User: How can a small protein grip a site where greasy side chains lie among charged ones, and any polar group it buries needs a new partner? The target is a bacterial response regulator transcription factor, possibly just one domain.

Target sequence: MLLTTVLIADFEKAGRATCQRLLQLEKKIKVVGEARCGLEAMTAAAKLKPRVLLLDPSGVEGEGVYLVSTILEKSPKTRIILLSERASDADILDALSQGALGYLTKPALSTYLTKAVRAVAAGEAWVPRRMVGRLIDQLAPGQA

Starting 64-residue minibinder: MEEYARKLREIIEEAKKMPDEDEEQLRVVANSVKFLYKLREFLEKTGSTSEEIEELLKELRKYV

Predicted starting complex, target first:
Amino acid sequence: MLLTTVLIADFEKAGRATCQRLLQLEKKIKVVGEARCGLEAMTAAAKLKPRVLLLDPSGVEGEGVYLVSTILEKSPKTRIILLSERASDADILDALSQGALGYLTKPALSTYLTKAVRAVAAGEAWVPRRMVGRLIDQLAPGQA
Amino acid sequence: MEEYARKLREIIEEAKKMPDEDEEQLRVVANSVKFLYKLREFLEKTGSTSEEIEELLKELRKYV
């Protein structure tokens, strides 16, 4: 039985605790560490090489705009799910372009977190339907 | 260009098969997000596009 290893990177203790509580119910998922800032997330990902990284980029110190791509340089097989209190379409699209494979709002965690972790660990993406539509719209000629 | 059109047709056929139960999340179509970014990079670098690619993107949009 394969364990899906998860690293939780969130500035807020409450956010980390929520993810830990939800994931501890799953026998095939193991939280292997926590990080409180972008530097800690990069260091822990490089060391632990988790299958999935849950990353809240708000308030997390690090390489700023390129945090997702920098983490993937240090741990290329790690799959990143972004967490946010509020979704910004620009932030989601930017993170996807850097290589993030999932995005969840924090209010949706109790419903979707374990499903998203399993899907992303299996090599799939977990992205809101509207964001796929926005990406397609950006590809249409004449859109700014 | 033909390779991208072929992959778009494959994605459209997969999208037609998606269940309606989880409309907030699109696991199969979401995997195409990585492909759509590659397509954008290709179109930006080459300055190329085609009417077929545009038509296929409009078709895919119907399932999202």

Reply: It has to cover the nonpolar patches while keeping polar groups satisfied. Initially, the binder's loop and short strand lie by the target's Trp126 and Arg129, while its second and third helices cover Leu96, Leu135, Ile136 and Leu139. Residues numbered up to 64 are the binder's here, and higher ones the target's. All structures and binding outcomes are predicted, not measured.

User: What does E23L do?

Reply: It ranks worse than the start. Glu23, in the loop before the binder's strand, hydrogen-bonds through its backbone to the target's Arg129. Leucine has the same backbone, but this candidate cannot be placed reliably, so contacts offer no explanation.

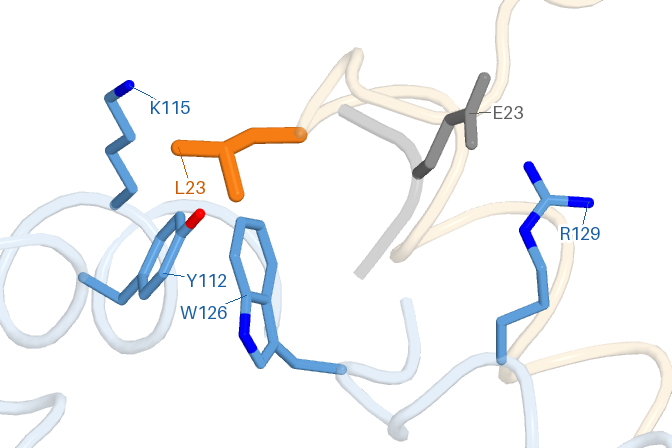
E23L laid onto the earlier pose near Tyr112, Lys115, Trp126 and Arg129, with the old side chain gray, the new one orange and target residues blue. Only one of the repeated predictions is pictured each time, with dashes for its possible hydrogen bonds; the description keeps to bonds found in a majority of the models.

User: And E54R+V64I?

Reply: The candidate ranks about the same. At the binder's tip, Ile64 keeps valine's contacts and adds packing against the target's Arg129. In the third helix, Arg54 gives up glutamate's contact with Pro141, and elsewhere Glu23 loses its hydrogen bond. Gains and losses may cancel.

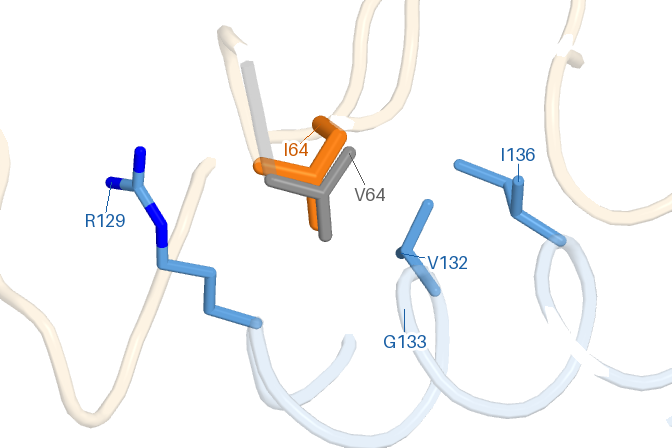
V64I with target Arg129, Val132, Gly133 and Ile136.

User: What about E54I alone?

Reply: Predicted binding is essentially unchanged. Ile54 only grazes the target's Ala140, which Leu57 now contacts, while Arg27 and Tyr37 lose some interactions. Position 54 seems too peripheral to reward a hydrophobic side chain.

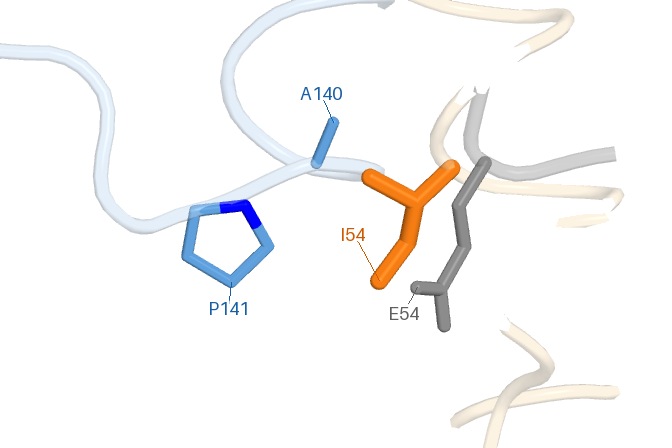
E54I with target Ala140 and Pro141.

User: How does E23A+R40H+E54K+R61K fare?

Reply: It is less likely to bind, by the model, and finds no dependable placement. The substitutions alter Glu23 and Glu54 along with Arg40, which rests on the target's Leu139, and Arg61, which forms a salt bridge with Asp137. Shortening those arginines could cost packing, but no substitution can be singled out. The start remains the parent sequence.

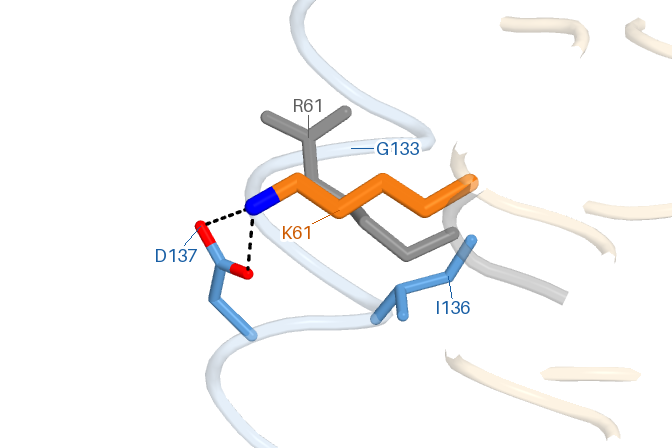
R61K with target Gly133, Ile136 and Asp137.

User: What happens with V28F+V33L?

Reply: This pair is predicted to improve binding and becomes the parent sequence. In the second helix, Leu33 keeps valine's contact with the target's Leu96 and also reaches Val132. Phe28, on the strand, brushes Arg129, where valine had no lasting partner.

The binder repositions: Glu23, Glu24 and Gln25 lose hydrogen bonds, while Leu26 pairs its backbone with the target's Ala125. Fuller nonpolar packing may be the benefit, though the two substitutions share the credit.

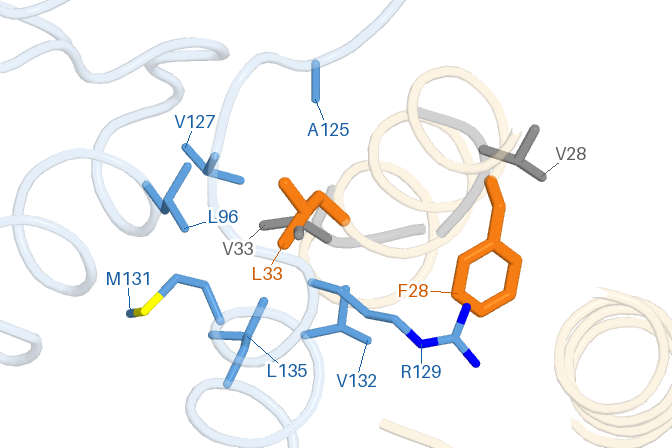
V28F+V33L with target Leu96, Ala125, Val127, Arg129, Val132 and Leu135.

User: Then F28V+Y37Q?

Reply: That ranks worse. In the second helix, Gln37 preserves tyrosine's hydrogen bonds to the backbone of the target's Leu96 and Ala100, but loses its packing against Leu96 and Leu135. Val28 takes over from Leu26 in pairing with Ala125. Losing the ring at 37 is a plausible cost, though the strand changes too.

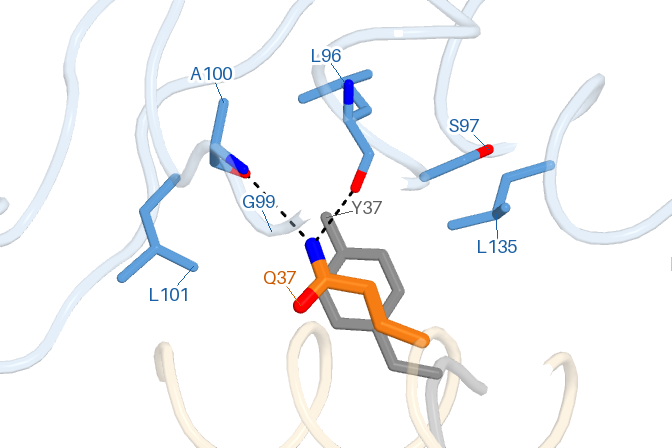
Y37Q with target Leu96, Gly99, Ala100 and Leu135.

User: What of V29L+A30G+L33V+T49L?

Reply: Expected affinity stays about level, although the binder moves. Leu29 leaves valine's contacts with the target's Arg129 and Val132, and Val33 trades Leu96 and Val132 for Ala125. Gly30 swaps alanine's packing for a backbone bond with Gly123, while Leu49, in a loop, skims Leu139 and Ala140. This looks like an exchange of comparable contacts, and none of it is kept.

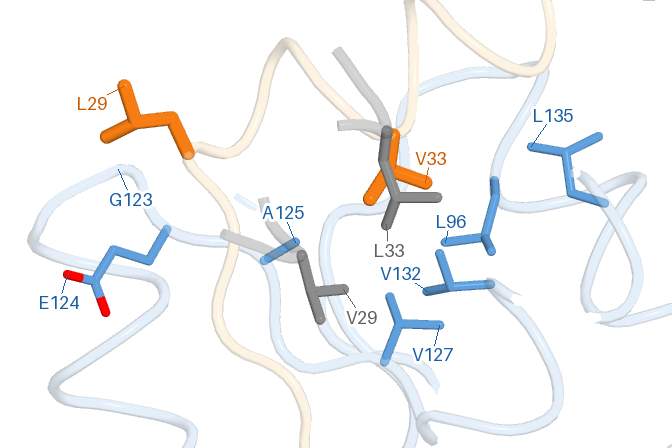
V29L and L33V with target Leu96, Gly123, Glu124, Ala125, Val127 and Val132.

User: What does Y37F do?

Reply: It is expected to enhance affinity, and it joins the parent sequence. Removing the hydroxyl sacrifices hydrogen bonds to the target's backbone, but the ring now nestles among Leu93, Leu96, Ser97 and Leu135. Binder Val29 and Leu33 also reach Val127, although Leu26 loses its backbone pairing. Together with the glutamine candidate, this suggests the leucine-rich patch values a nonpolar ring above hydrogen bonding.

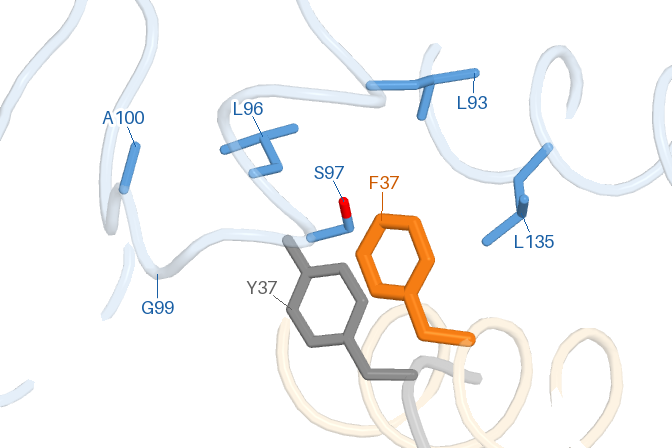
Y37F with target Leu93, Leu96, Ser97, Gly99, Ala100 and Leu135.

User: And Q25W?

Reply: Binding is predicted to be impaired. On the strand, Gln25 only brushes the target's Arg129, whereas Trp25 lies against it. Binder Asp20 gains a salt bridge to that arginine, but Val64 loses its packing there and Arg61 its hydrogen bond to Gly133. In this pose, the large ring may compete with the binder's tip for Arg129.

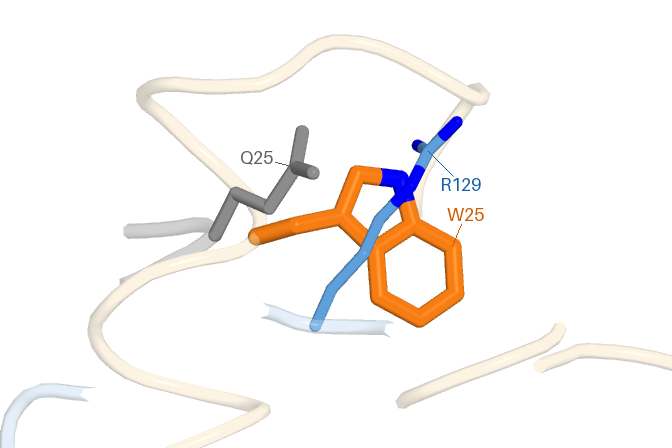
Q25W by target Arg129, with the old binder laid onto the new pose.

User: What about Q25W+S32R?

Reply: This candidate ranks worse than the parent sequence. Trp25 again leans on the target's Arg129. In the second helix, Ser32 sits against Val132, but Arg32 finds no stable partner, and Leu33 loses Val127 and Val132. A long, charged side chain may suit that nonpolar spot poorly, although tryptophan alone already lowers the ranking.

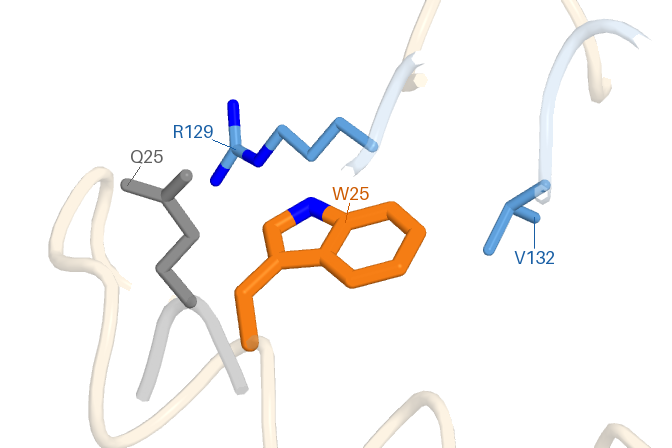
Q25W with target Arg129 and Val132.

User: How does F28D fare?

Reply: It is far less likely to bind, by the model. Phe28 only just meets the target's Arg129, yet with aspartate that contact disappears and the binder shifts. Leu26 loses Trp126, Val29 loses Val127 and Ser32 loses Val132. A charge here probably unsettles the strand and its nonpolar surroundings, so a residue can matter well beyond its direct contacts.

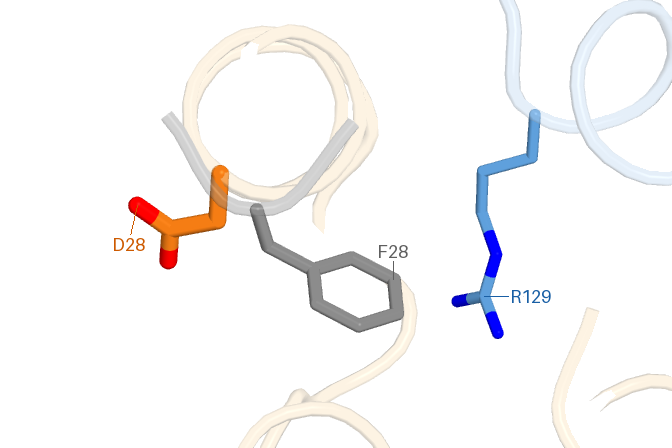
F28D with target Arg129.

User: What comes of V29Q+R40M+R61K+Y63D?

Reply: It ranks far worse, and the binder is displaced. Gln29 abandons valine's packing against the target's Val127, Arg129 and Val132. Met40 still covers Leu135 and Leu139 but loses the hydrogen bond to Gln138. Lys61 keeps the Asp137 salt bridge without the bond to Gly133, and Asp63 lacks tyrosine's backbone bond to Arg129.

New loop contacts with Tyr112 and Arg129 do not compensate. Polarity at 29 is one possible cause among several.

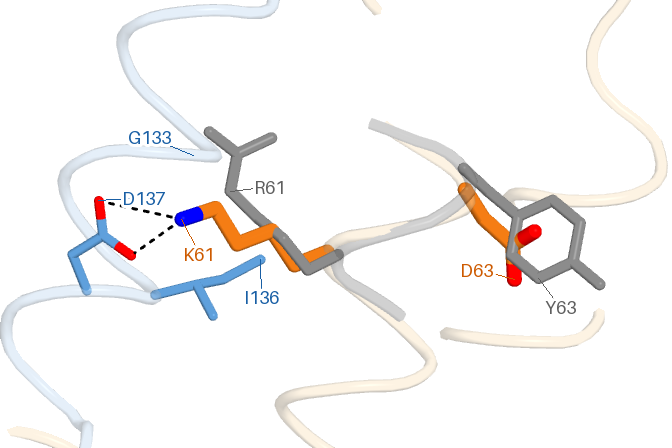
R61K and Y63D near target Gly133, Ile136 and Asp137, with the old binder laid onto the new pose.

User: And E21N?

Reply: The model finds it about as likely to bind. Neither residue at this loop position engages the target consistently, so the charge seems dispensable. Val64 loses its packing against Arg129 at little apparent cost, and the parent sequence stands.

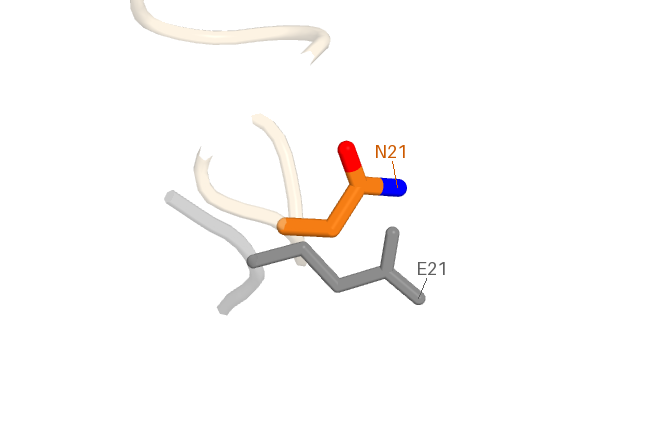
E21N, with no target residue close enough to be drawn.

User: What happens with M1N+E21N+Q25W+R27I?

Reply: The combination ranks better and becomes the parent sequence. The binder resettles, and Trp25, instead of glutamine's glancing touch on Arg129, fits among the target's Tyr103, Leu104, Tyr112, Trp126, Val127 and Pro128. Ile27 exchanges arginine's salt bridge with Glu124 for packing against Glu124 and Trp126. Glu24 and Leu26 pair their backbones with Arg129 and Val127. Asn21 grazes Lys115 and Arg129, and Asn1 stays off the interface.

Since Q25W alone ranks worse, tryptophan seems to need a strand arrangement that delivers it to this pocket. Isoleucine, which favors strands, may provide that, but R27I is not tested alone.

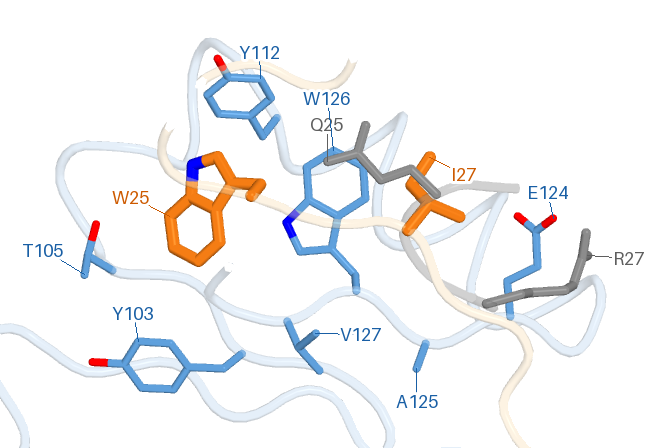
Q25W and R27I with target Tyr103, Tyr112, Glu124, Trp126 and Val127, the old binder laid onto the new pose.

User: What does A15F do?

Reply: It is predicted to improve binding and is carried forward. Ala15, in the first helix, has no regular target contact, and Phe15 only just reaches Val132. However, binder Phe28 now lies against Ala125, Val127 and Val132, while Arg40 loses Leu135. The gain is probably indirect, with the new ring bracing Phe28 against the target.

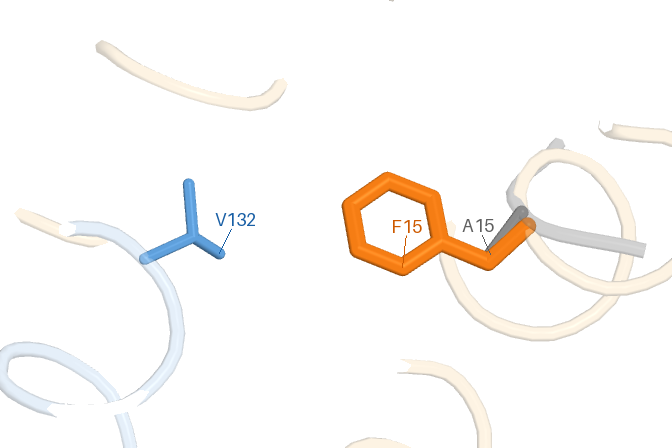
A15F with target Val132.

User: Then E41K+E54A?

Reply: Expected affinity hardly moves, so neither is kept. Position 41, in the second helix, stays clear of the target with either charge. Ala54 drops the contact with Pro141, while Leu57 picks up Ala140. Position 54 again looks tolerant.

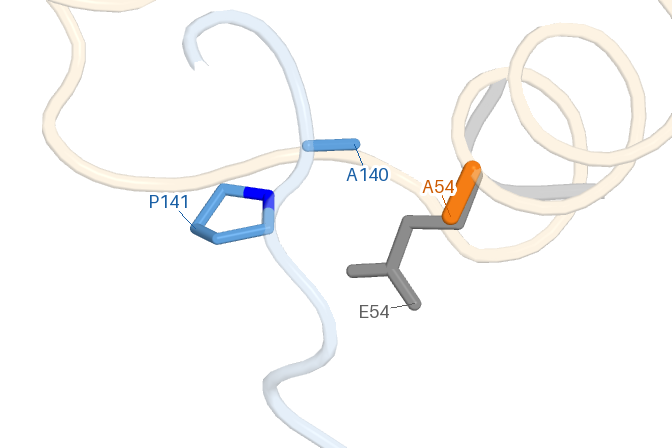
E54A with target Ala140 and Pro141.

User: What about E24K+I27Q?

Reply: The pair is expected to reduce affinity. Lys24 retains the backbone bond with the target's Arg129. Gln27 keeps isoleucine's partners, adds Ala119 and hydrogen-bonds to Glu124, while Thr49 and Glu54 lose Pro141. The local contacts do not explain the decline. Lysine may be repelled by Arg129, or glutamine may support the strand less well.

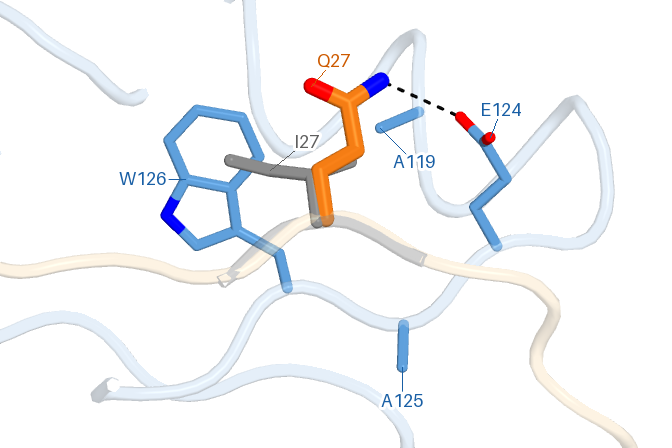
I27Q with target Ala119, Glu124, Ala125 and Trp126.

User: And E23Q?

Reply: It ranks about level and is not adopted. Glutamate and glutamine both merely skim the target's Arg129, while Thr49 and Glu54 lose Pro141. In this parent sequence, the charge at 23 appears unnecessary.

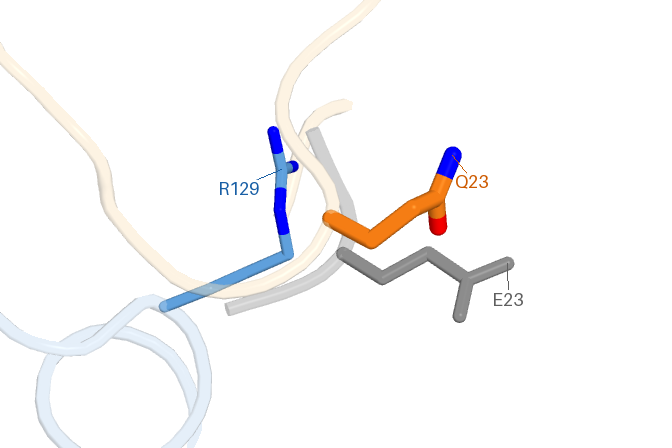
E23Q with target Arg129.

User: Which design is best overall?

Reply: The one carrying M1N+A15F+E21N+Q25W+R27I+V28F+V33L+Y37F. It ranks far better than the start, and its interface is predicted with confidence.

Final sequence: NEEYARKLREIIEEFKKMPDNDEEWLIFVANSLKFLFKLREFLEKTGSTSEEIEELLKELRKYV

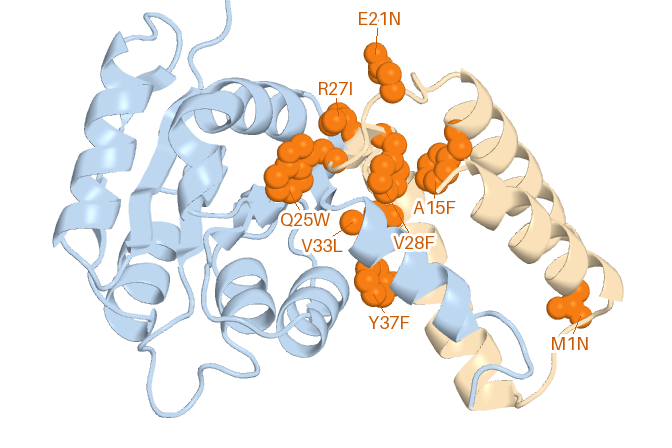
The final complex, with the target pale blue, the binder pale orange and side chains that differ from the start as orange spheres.

User: So what does this target want from a binder?

Reply: The predictions favor a hydrophobic strand paired with the target's own, backed by nonpolar helix faces. Binder positions 24, 26, 28 and 30 make backbone bonds along target residues 123 to 129. Tryptophan suits 25 when it can reach the pocket by Tyr103 and Trp126, as it does alongside Ile27. Phenylalanine suits 28, apparently supported by another at 15.

On the helices, the model prefers phenylalanine at 37 against the target's Leu93, Leu96 and Leu135. Binder leucines 36, 39, 43, 57 and 60 cover Leu135, Ile136 and Leu139, though they are never varied. At the rim, Arg40 and Arg61 meet Gln138 and Asp137, and the backbone of 63 and 64 holds Arg129. Positions 21, 41 and 54 seem permissive.

The clearest things to avoid are aspartate at 28 and tryptophan at 25 without its accompanying substitutions. Leucine at 23 also fares poorly in the starting design. On evidence from combinations only, the predictions discourage glutamine at 29 or 37, arginine at 32, shortening the rim arginines, and Lys24 together with Gln27.